Q: A proline directly after a cysteine, in a loop leading into a helix, marks this site on a bacterial UPF0033 domain-containing protein. The binder is an antibody Fv.

Target: MMSHFDVELDTSGLNCPLPVLKARKALAEMTAGQRLHLIVTDAGANKDIPAFSKMTGNPLIETNEQDGKLHFILEKGAV

Starting design: VH: QVQLVQSGAEVKKPGASVKVSCKAFGYTFTLSIMHWVRQAPGQGLEWVGWIVPEFGWTNYAQKFQGRVTMTRDTSISTAYMELSRLRSDDTAVYYCARMDVSLIALDIWGQGTMVTVSS VL: DIQMTQSPSSVSASVGDRVTIACRASESVDRFLNWYQQRPGKAPQLLIYAASRLQSGVPSRFSGSGSGTDFTLTINSLQPEDFATYYCQQSYQNTLTFGGGTKLEIK

Predicted structure:
């Protein structure tokens, strides 16, 4: 079970680069320390989400794959 | 008001390169995807590629791999498309178009830039 | 890449007619299908997104339907300003493809 997240965003069916851009918009509205649970079906997310986390300073806390879906937990970083 | 303003028409010889600019107004340039689409005289629309302005990520149609480079300058909200080793069948109007990530559609288009390649 | 096939390639119709334009995808694009109108000498304009949703400012005589591989654009009660070329376009993949276009001529 995914633990302790504050916001959930399901981007199932969307392909690169849409899941990252939607995650960026969601994180922009969150406060530091809050966690986003991002759900993605595009396998490209395995490269895109870690890159996004590093480039934006929003730590990637957890990754998981369940039932053909990729699950990511990103924490809103300090500005 | 939201708009895209492109650089002016270009006349080039075969083998040269062209760089078209597209300046965005009235929206946050880094929150969308910029596409480039071309149209040869009397022909349909042909997708060239996209760039994600925030990160500089690009994706090009296979036909243009190796000849097209898309860049941007976020400080002036401007996207660029450079096409090299031009040939006569590259003669076309080149459009930039914004993809709104909520609509997942090209909702704002530039006025187009005519690029003519002739000997 | 997913190929988009439009039919017919051109059509002539009278003011007041109902016109239907078809678009077929070579594989499913779900509902990620858009329609554009291009008047002579102008840039394309978005009409329909997500297969059936009307863009802001588009007259209600335009409608879109379909999902998967088969889509239609319908113009009810054709008006003189509807003289244009219409394109479908898929946004399902991380690449885009357009249909070949349908030129609508008003009698």
């Amino acid at each position: 079970m995914m633990s302790h997240f504050d916001v959930e965003l399901d981007t199932s069916g969307l392909n690169c680069p849409l899941p990252v851009l939607k995650a960026r918009k969601a994180l922009a509205e969150m406060t530091a320390g809050q966690r986003l649970h991002l759900i993605v079906t595009d396998a490209g997310a395995n490269k895109d989400i870690p890159a996004f986390s590093k480039m934006t300073g929003n730590p990637l806390i957890e990754t998981n794959e369940q039932d053909g879906k990729l699950h990511f937990i990103l924490e809103k970083g300090a500005v | 008001q939201v708009q895209l303003v492109q650089s002016g028409a270009e006349v080039k010889k075969p083998g040269a390169s062209v760089k078209v600019s597209c300046k965005a107004f009235g929206y946050t340039f880094t929150l969308s995807i910029m596409h480039w689409v071309r149209q040869a005289p009397g022909q349909g629309l042909e997708w060239v590629g996209w760039i994600v302005p925030e990160f500089g990520w690009t994706n090009y149609a296979q036909k243009f791999q190796g000849r097209v480079t898309m860049t941007r300058d976020t400080s002036i909200s401007t996207a660029y498309m450079e096409l090299s080793r031009l040939r006569s069948d590259d003669t076309a109007v080149y459009y930039c178009a914004r993809m709104d990530v909520s609509l997942i559609a090209l909702d704002i288009w530039g006025q187009g830039t005519m690029v003519t390649v002739s000997s | 890449d997913i190929q988009m096939t439009q039919s017919p390639s051109s059509v002539s119709a009278s003011v007041g007619d109902r016109v239907t334009i078809a678009c077929r995808a070579s594989e499913s694009v779900d509902r990620f299908l858009n329609w554009y109108q291009q008047r002579p000498g102008k840039a394309p304009q978005l009409l329909i997104y997500a297969a059936s949703r009307l863009q802001s400012g588009v007259p209600s005589r335009f409608s879109g339907s379909g999902s998967g591989t088969d889509f239609t654009l319908t113009i009810n009660s054709l008006q003189p300003e509807d003289f244009a070329t219409y394109y479908c376009q898929q946004s399902y993949q991380n690449t885009l493809t357009f249909g070949g276009g349908t030129k609508l001529e008003i009698k």

How do they meet?

A: That proline, target P17, lies against VH I33, W50 and V52, with each chain numbered sequentially rather than by an antibody scheme. VH also covers the neighbouring helices, while VL meets the loop at target L14 and N15. All structures and binding effects here are computed predictions, and none is measured.

Q: The first round replaces S with I at VH position 102, in CDR-H3. What happens?

A: The predicted effect is neutral, so the start remains the parent sequence, the best design so far. Serine only grazes target K22 and K25, and isoleucine does likewise. A hydrophobic side chain probably has little to offer these charged residues.

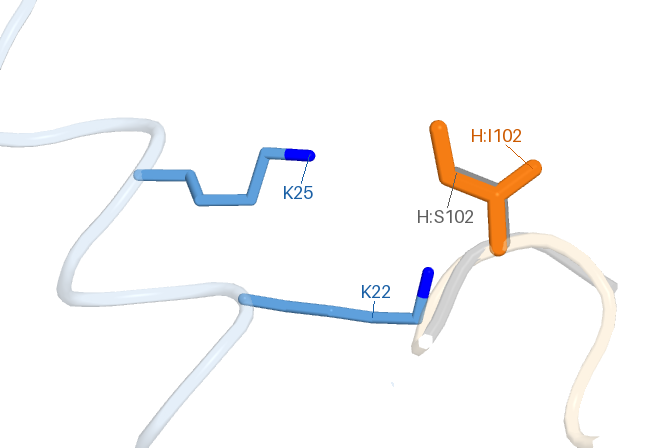
S to I at VH 102, with the old side chain gray, the new one orange, and target K22 and K25 blue. These views use one predicted model apiece and draw its polar contacts as dashes; some don't hold up in repeat predictions, and the text doesn't count them.

Q: And I to D at VH position 104?

A: This replacement has a negative predicted effect and is dropped. Isoleucine rests against target L18, whereas the aspartate variant cannot be placed reliably. Putting a charge beside that leucine plausibly spoils a hydrophobic contact.

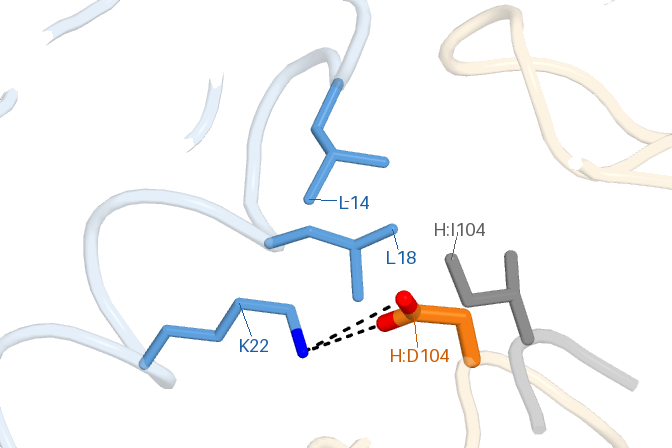
I to D at VH 104, with target L14, L18 and K22.

Q: What about V to I at VH position 101?

A: The predicted effect is positive, and VH I101 enters the parent sequence. Valine sits against target L18 and L21, with a backbone hydrogen bond to target K22. Isoleucine keeps all this and also packs against that lysine, suggesting that its extra carbon fills space along the helix. Elsewhere, VH F55 gains contact with target V20.

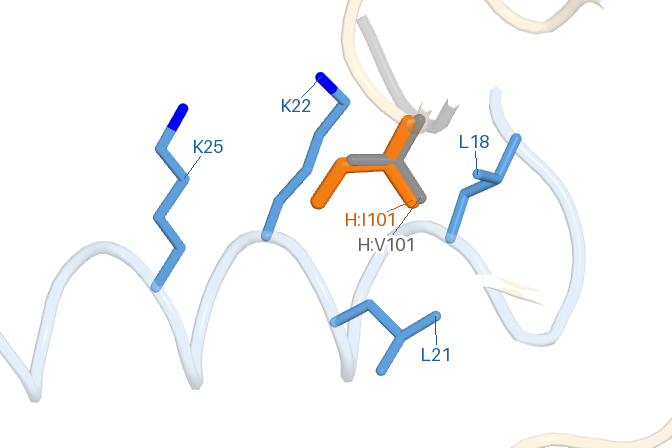
V to I at VH 101, with target L18, L21, K22 and K25.

Q: How does F to M at VH position 55, in CDR-H2, fare?

A: It is predicted to be neutral, and phenylalanine stays. The ring covers target V20, F52, M55 and T56, of which methionine keeps F52 and M55. Possibly in compensation, VH T30 gains a hydrogen bond to target R24 and VH L31 reaches target K25.

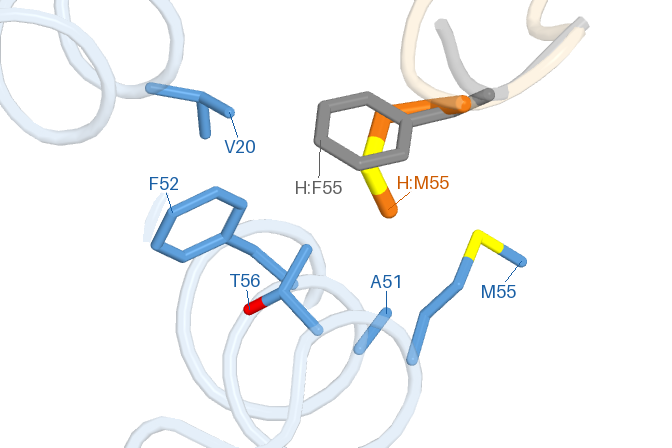
F to M at VH 55, with target V20, F52, M55 and T56.

Q: What does V to L at VH position 52 do?

A: Its predicted effect is negative, so valine is retained. Valine touches both target P17 and L21, but leucine loses the proline. VH F55 also loses target V20, although VH W57 picks up target A51. The shorter, beta-branched side chain seems to fit better beside the loop.

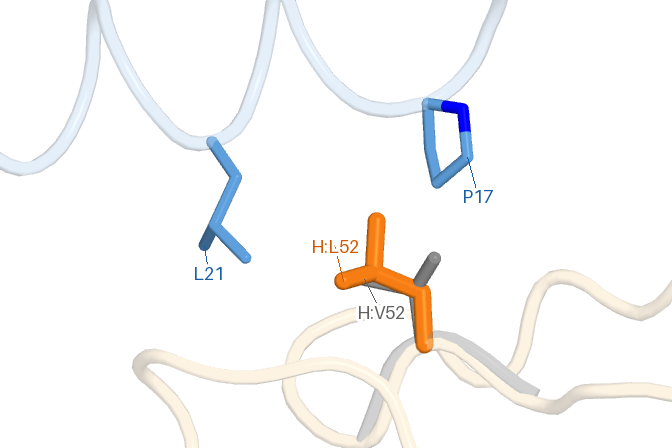
V to L at VH 52, with target P17 and L21.

Q: And F to S at VL position 32, in CDR-L1?

A: Here the predicted effect is positive, and VL S32 joins VH I101 in the parent sequence. Phenylalanine lies against target L14, while serine makes no lasting contact with the target. The contacts do not explain the gain.

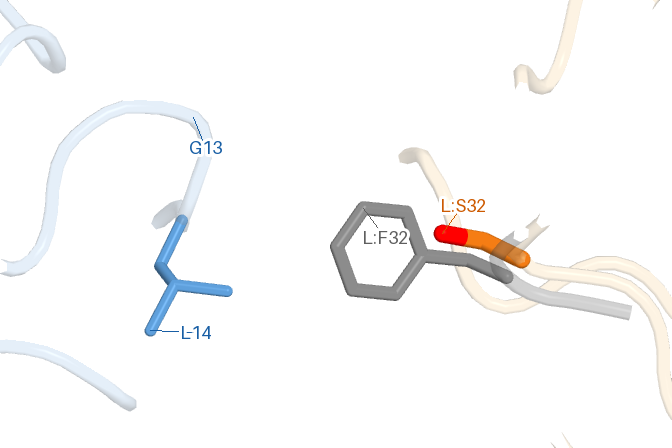
F to S at VL 32, with target G13 and L14.

Q: What follows from F to T at VH position 55?

A: A negative predicted effect, which leaves the parent sequence unchanged. Of the ring's partners, target V20, F52, M55 and T56, threonine reaches only M55. It is probably too short and polar to cover this largely hydrophobic patch as phenylalanine or methionine can.

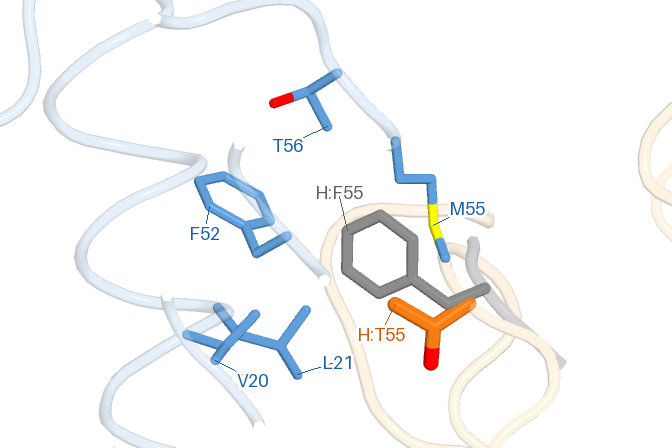
F to T at VH 55, with target V20, F52, M55 and T56.

Q: The next round combines S to D at VH position 102 with S to F at VL 32, Y to K at VL 92 and N to S at VL 94. What is the result?

A: Together they have a positive predicted effect, and all are carried forward. Where serine skimmed target K22 and K25, VH D102 forms salt bridges with both. The restored VL F32 meets target L14 again. In CDR-L3, VL K92 keeps tyrosine's backbone hydrogen bond to target N15, and VL S94 hydrogen-bonds to the backbone of target C16, a residue that asparagine only brushed. VH F55 loses target V20.

Charge pairing is an attractive explanation, and it fits the neutral result for isoleucine at VH 102, but no replacement here can be credited separately.

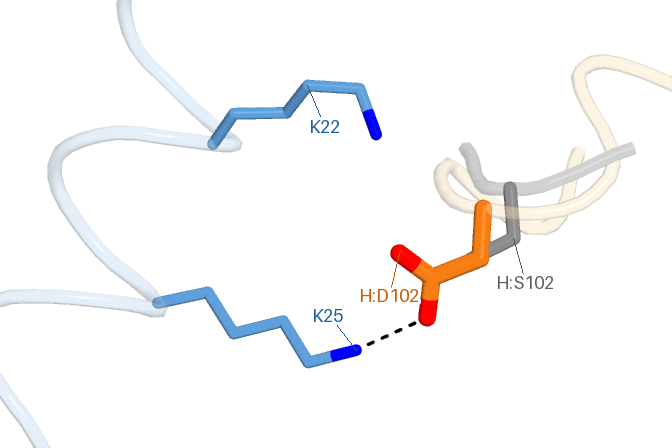
S to D at VH 102, with target K22 and K25.

Q: What about a round entirely in VH: T to V at position 30, L to I at 31, E to S at 54 and F to H at 55?

A: The combination is negative in the predictions and is not kept. VH S54 still touches target R24 but lacks glutamate's salt bridge. In CDR-H1, VH I31 has only marginal contact with that arginine, where leucine packed against it, and VH V30 is as peripheral as threonine. VH H55 holds target F52 and M55 but loses T56, and VH W57 slips off target M55. Lost charge pairing and thinner packing may both contribute.

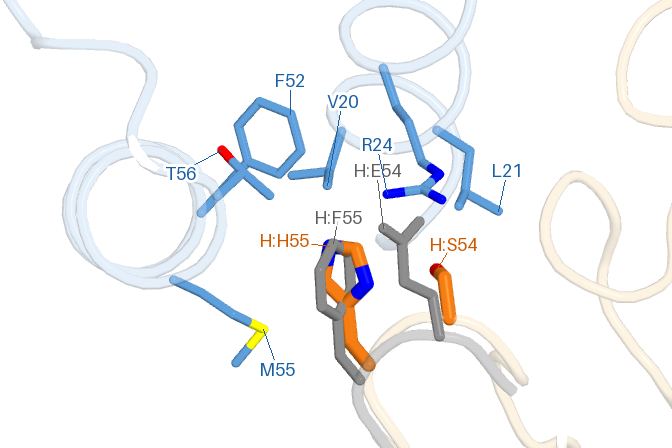
F to H at VH 55 and E to S at VH 54, with target R24, F52, M55 and T56.

Q: How does F to M at VH position 55 behave in the current parent sequence?

A: Again the predicted effect is neutral, and phenylalanine remains. Methionine keeps target F52 and M55 while giving up T56, and VH W57 loses target M55. As before, VH T30 gains a hydrogen bond to target R24 and VH L31 meets target K25. A long hydrophobic side chain apparently serves here even without a ring.

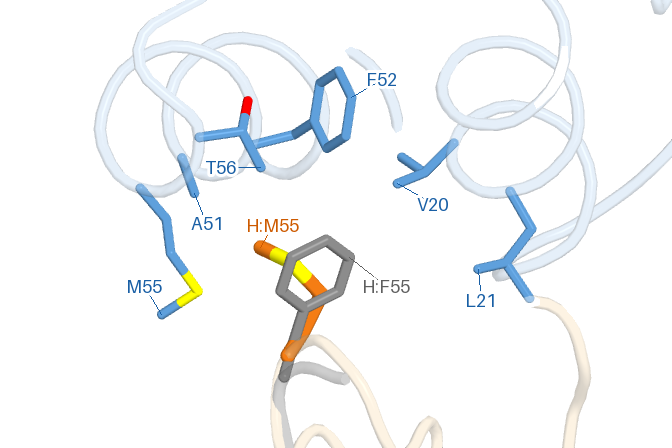
F to M at VH 55, with target F52, M55 and T56.

Q: And W to F at VH position 57, also in CDR-H2?

A: The predicted effect is negative, so tryptophan stays. Its fused rings span target V20, D48 and M55, whereas phenylalanine reaches only M55. Being aromatic seems insufficient without that breadth.

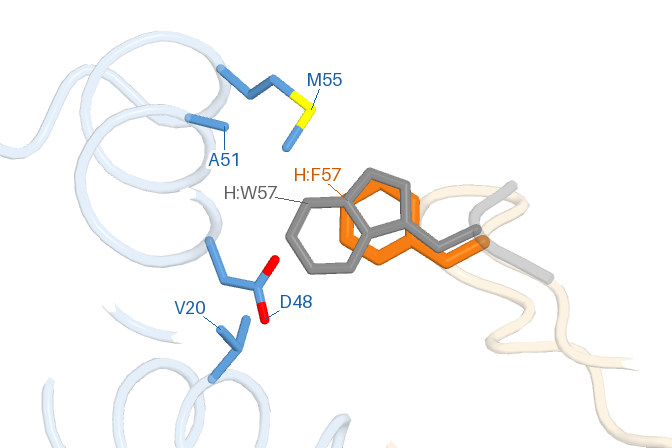
W to F at VH 57, with target V20, D48, A51 and M55.

Q: What happens with I to D at VH position 101?

A: The predicted effect is strongly negative, and the replacement is discarded. Isoleucine in the parent sequence lies across target L18, L21, K22 and K25, with its backbone hydrogen bond to K22. Aspartate retains just a glancing contact with target K25.

The losses spread: VH D102 loses its salt bridge to target K22, VH I104 leaves target L18, and VL K92 loses its bond to target N15. VH L103 moves against target L18 and L21 instead. Despite the nearby lysines, position 101 faces leucines, where burying a charge is probably costly.

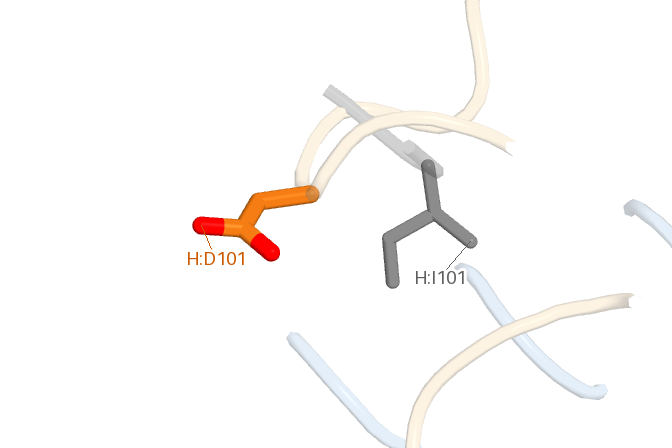
I to D at VH 101, with the previous binder laid onto the new pose and no target residue close enough to draw.

Q: What of T to S at VL position 95?

A: Neutral is the prediction, and threonine is kept. Neither side chain has a stable contact with the target, which may be why removing a methyl group matters little.

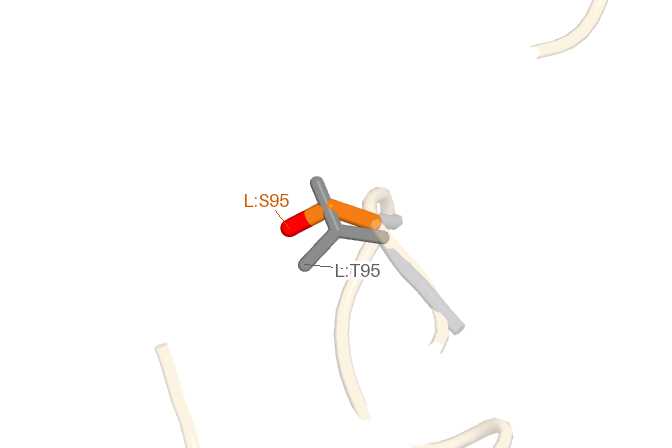
T to S at VL 95, with no target residue close enough to draw.

Q: How about W to H at VH position 57?

A: That has a negative predicted effect, and the parent sequence stands. Histidine gives up tryptophan's contacts with target V20, D48 and M55 and settles on no other partner. Its smaller, more polar ring presumably cannot span this surface.

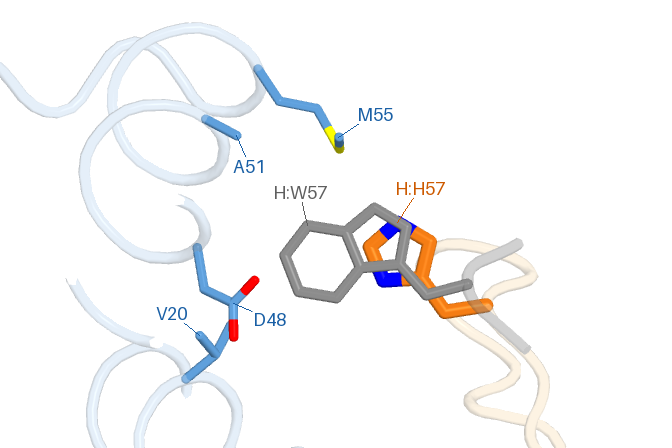
W to H at VH 57, with target V20, D48, A51 and M55.

Q: Another round brings L to K at VH position 31, F to V at VH 55, F to L at VL 32 and Q to T at VL 93. How does it compare?

A: The predicted effect of the set is negative, and none is adopted. VH V55 keeps target M55 but loses F52 and T56, and VL L32 merely skirts target G13 and L14, where the ring rested on L14. VH K31 still lies against target R24, VL T93 stays at the fringe of target N15, and VH W57 gains target A51. The shortened side chain at VH 55 recalls the threonine variant, though this round does not isolate it.

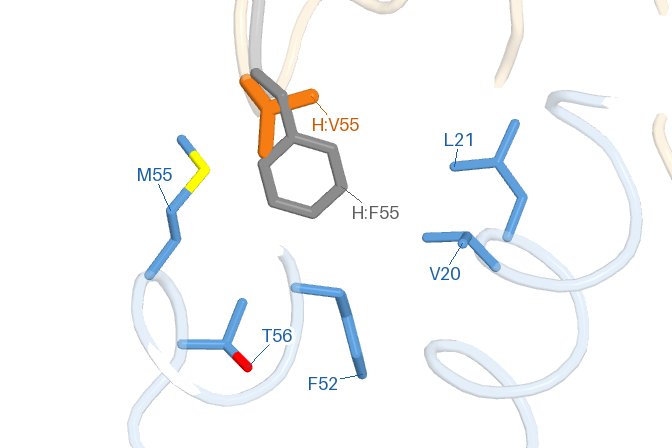
F to V at VH 55, with target V20, F52, M55 and T56.

Q: And W to E at VH position 57?

A: It comes out negative in the predictions and is set aside. Glutamate leaves target V20, D48 and M55 and only brushes C16 and P17. VH I33 gains target L18, while VH F55 trades target T56 for V20. Lost packing is the likely cause, perhaps compounded by repulsion from target D48.

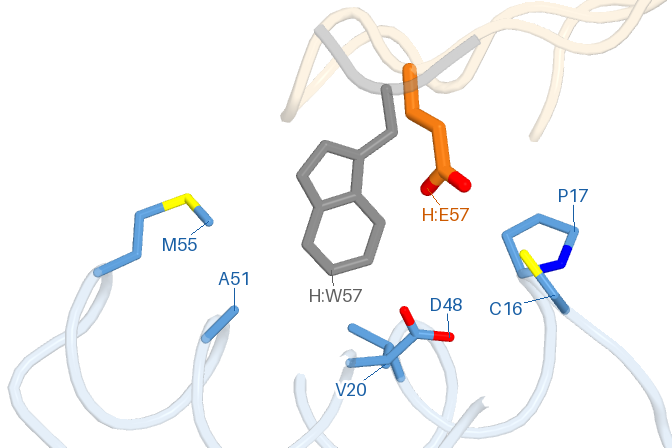
W to E at VH 57, with target C16, P17, V20, D48 and M55.

Q: What does W to M at VH position 57 give?

A: A negative predicted effect, so tryptophan is retained. Methionine makes only faint contact with target C16, P17 and D48, although VH F55 gains target V20. Hydrophobicity alone does not appear to substitute for a broad, rigid ring system.

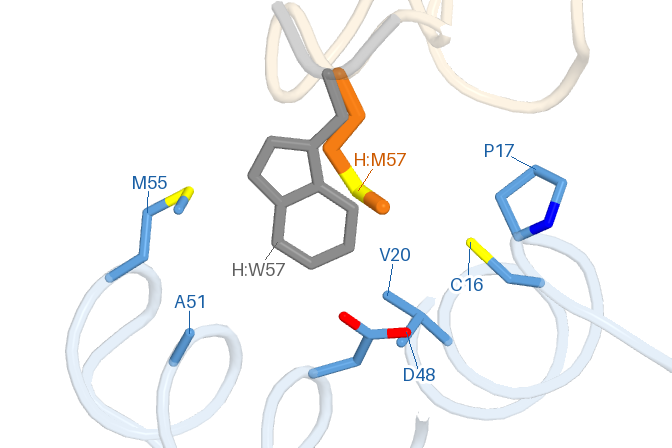
W to M at VH 57, with target C16, P17, V20, D48 and M55.

Q: What about L to E at VH position 31 and M to I at VH 34, with K to R at VL 92 and Q to K at VL 93?

A: Overall the predicted effect is neutral, and the parent sequence is unchanged. VH E31 has looser contact with target R24 than leucine and forms no salt bridge. VH 34 has no persistent target contact either way, and VL 93 stays marginal to target N15. VL R92 keeps the backbone bond to target N15 and adds a hydrogen bond to the backbone of target G13. Small gains and losses may cancel.

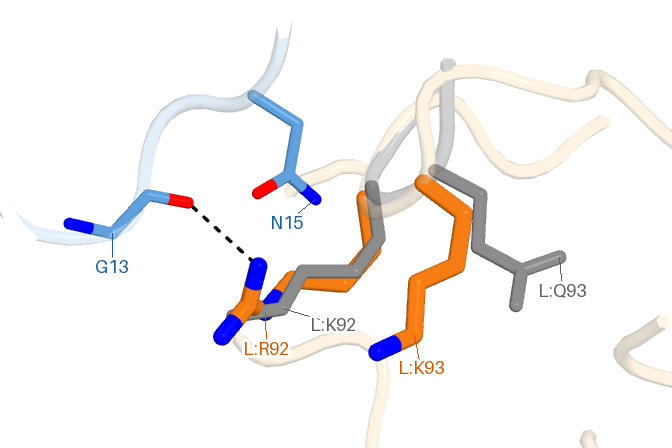
K to R at VL 92 and Q to K at VL 93, with target G13 and N15.

Q: Which design ranks highest overall?

A: It is this one: VH: QVQLVQSGAEVKKPGASVKVSCKAFGYTFTLSIMHWVRQAPGQGLEWVGWIVPEFGWTNYAQKFQGRVTMTRDTSISTAYMELSRLRSDDTAVYYCARMDIDLIALDIWGQGTMVTVSS VL: DIQMTQSPSSVSASVGDRVTIACRASESVDRFLNWYQQRPGKAPQLLIYAASRLQSGVPSRFSGSGSGTDFTLTINSLQPEDFATYYCQQSKQSTLTFGGGTKLEIK

It differs from the start by VH I101 and D102 and VL K92 and S94. Its predicted binding is far better than the start's, and its interface is modelled with confidence.

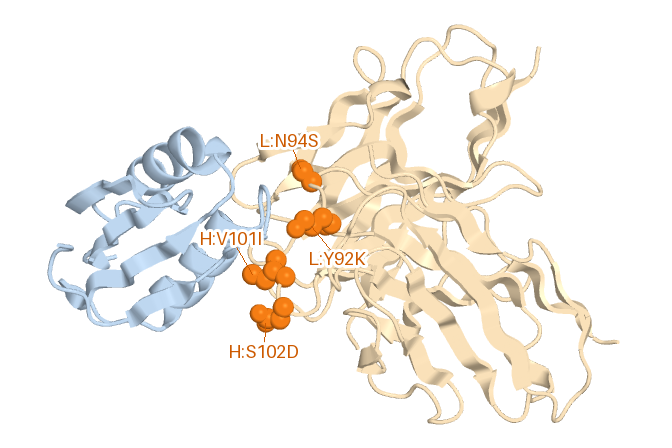
The whole final complex, with the target pale blue, the binder pale orange and side chains that differ from the start as orange spheres.

Q: What does this target want from a binder?

A: The predictions favor well-fitted hydrophobic side chains at the centre: isoleucine at VH 101 and 104 around target L18, compact valine at VH 52 beside target P17, phenylalanine or methionine at VH 55 against target F52 and M55, and tryptophan at VH 57. VH I33 and W50 also cover the proline but are never varied.

Around that centre, they favor a design with VH E54 paired to target R24, VH D102 paired to target K22 and K25, and hydrogen bonds from VL 92 and 94 to the target loop, although that evidence comes from combined replacements. VL 32 does not appear to need its ring.

They disfavor aspartate at VH 104 and especially VH 101, leucine at VH 52, short side chains at VH 55, and every smaller substitute tried for VH W57.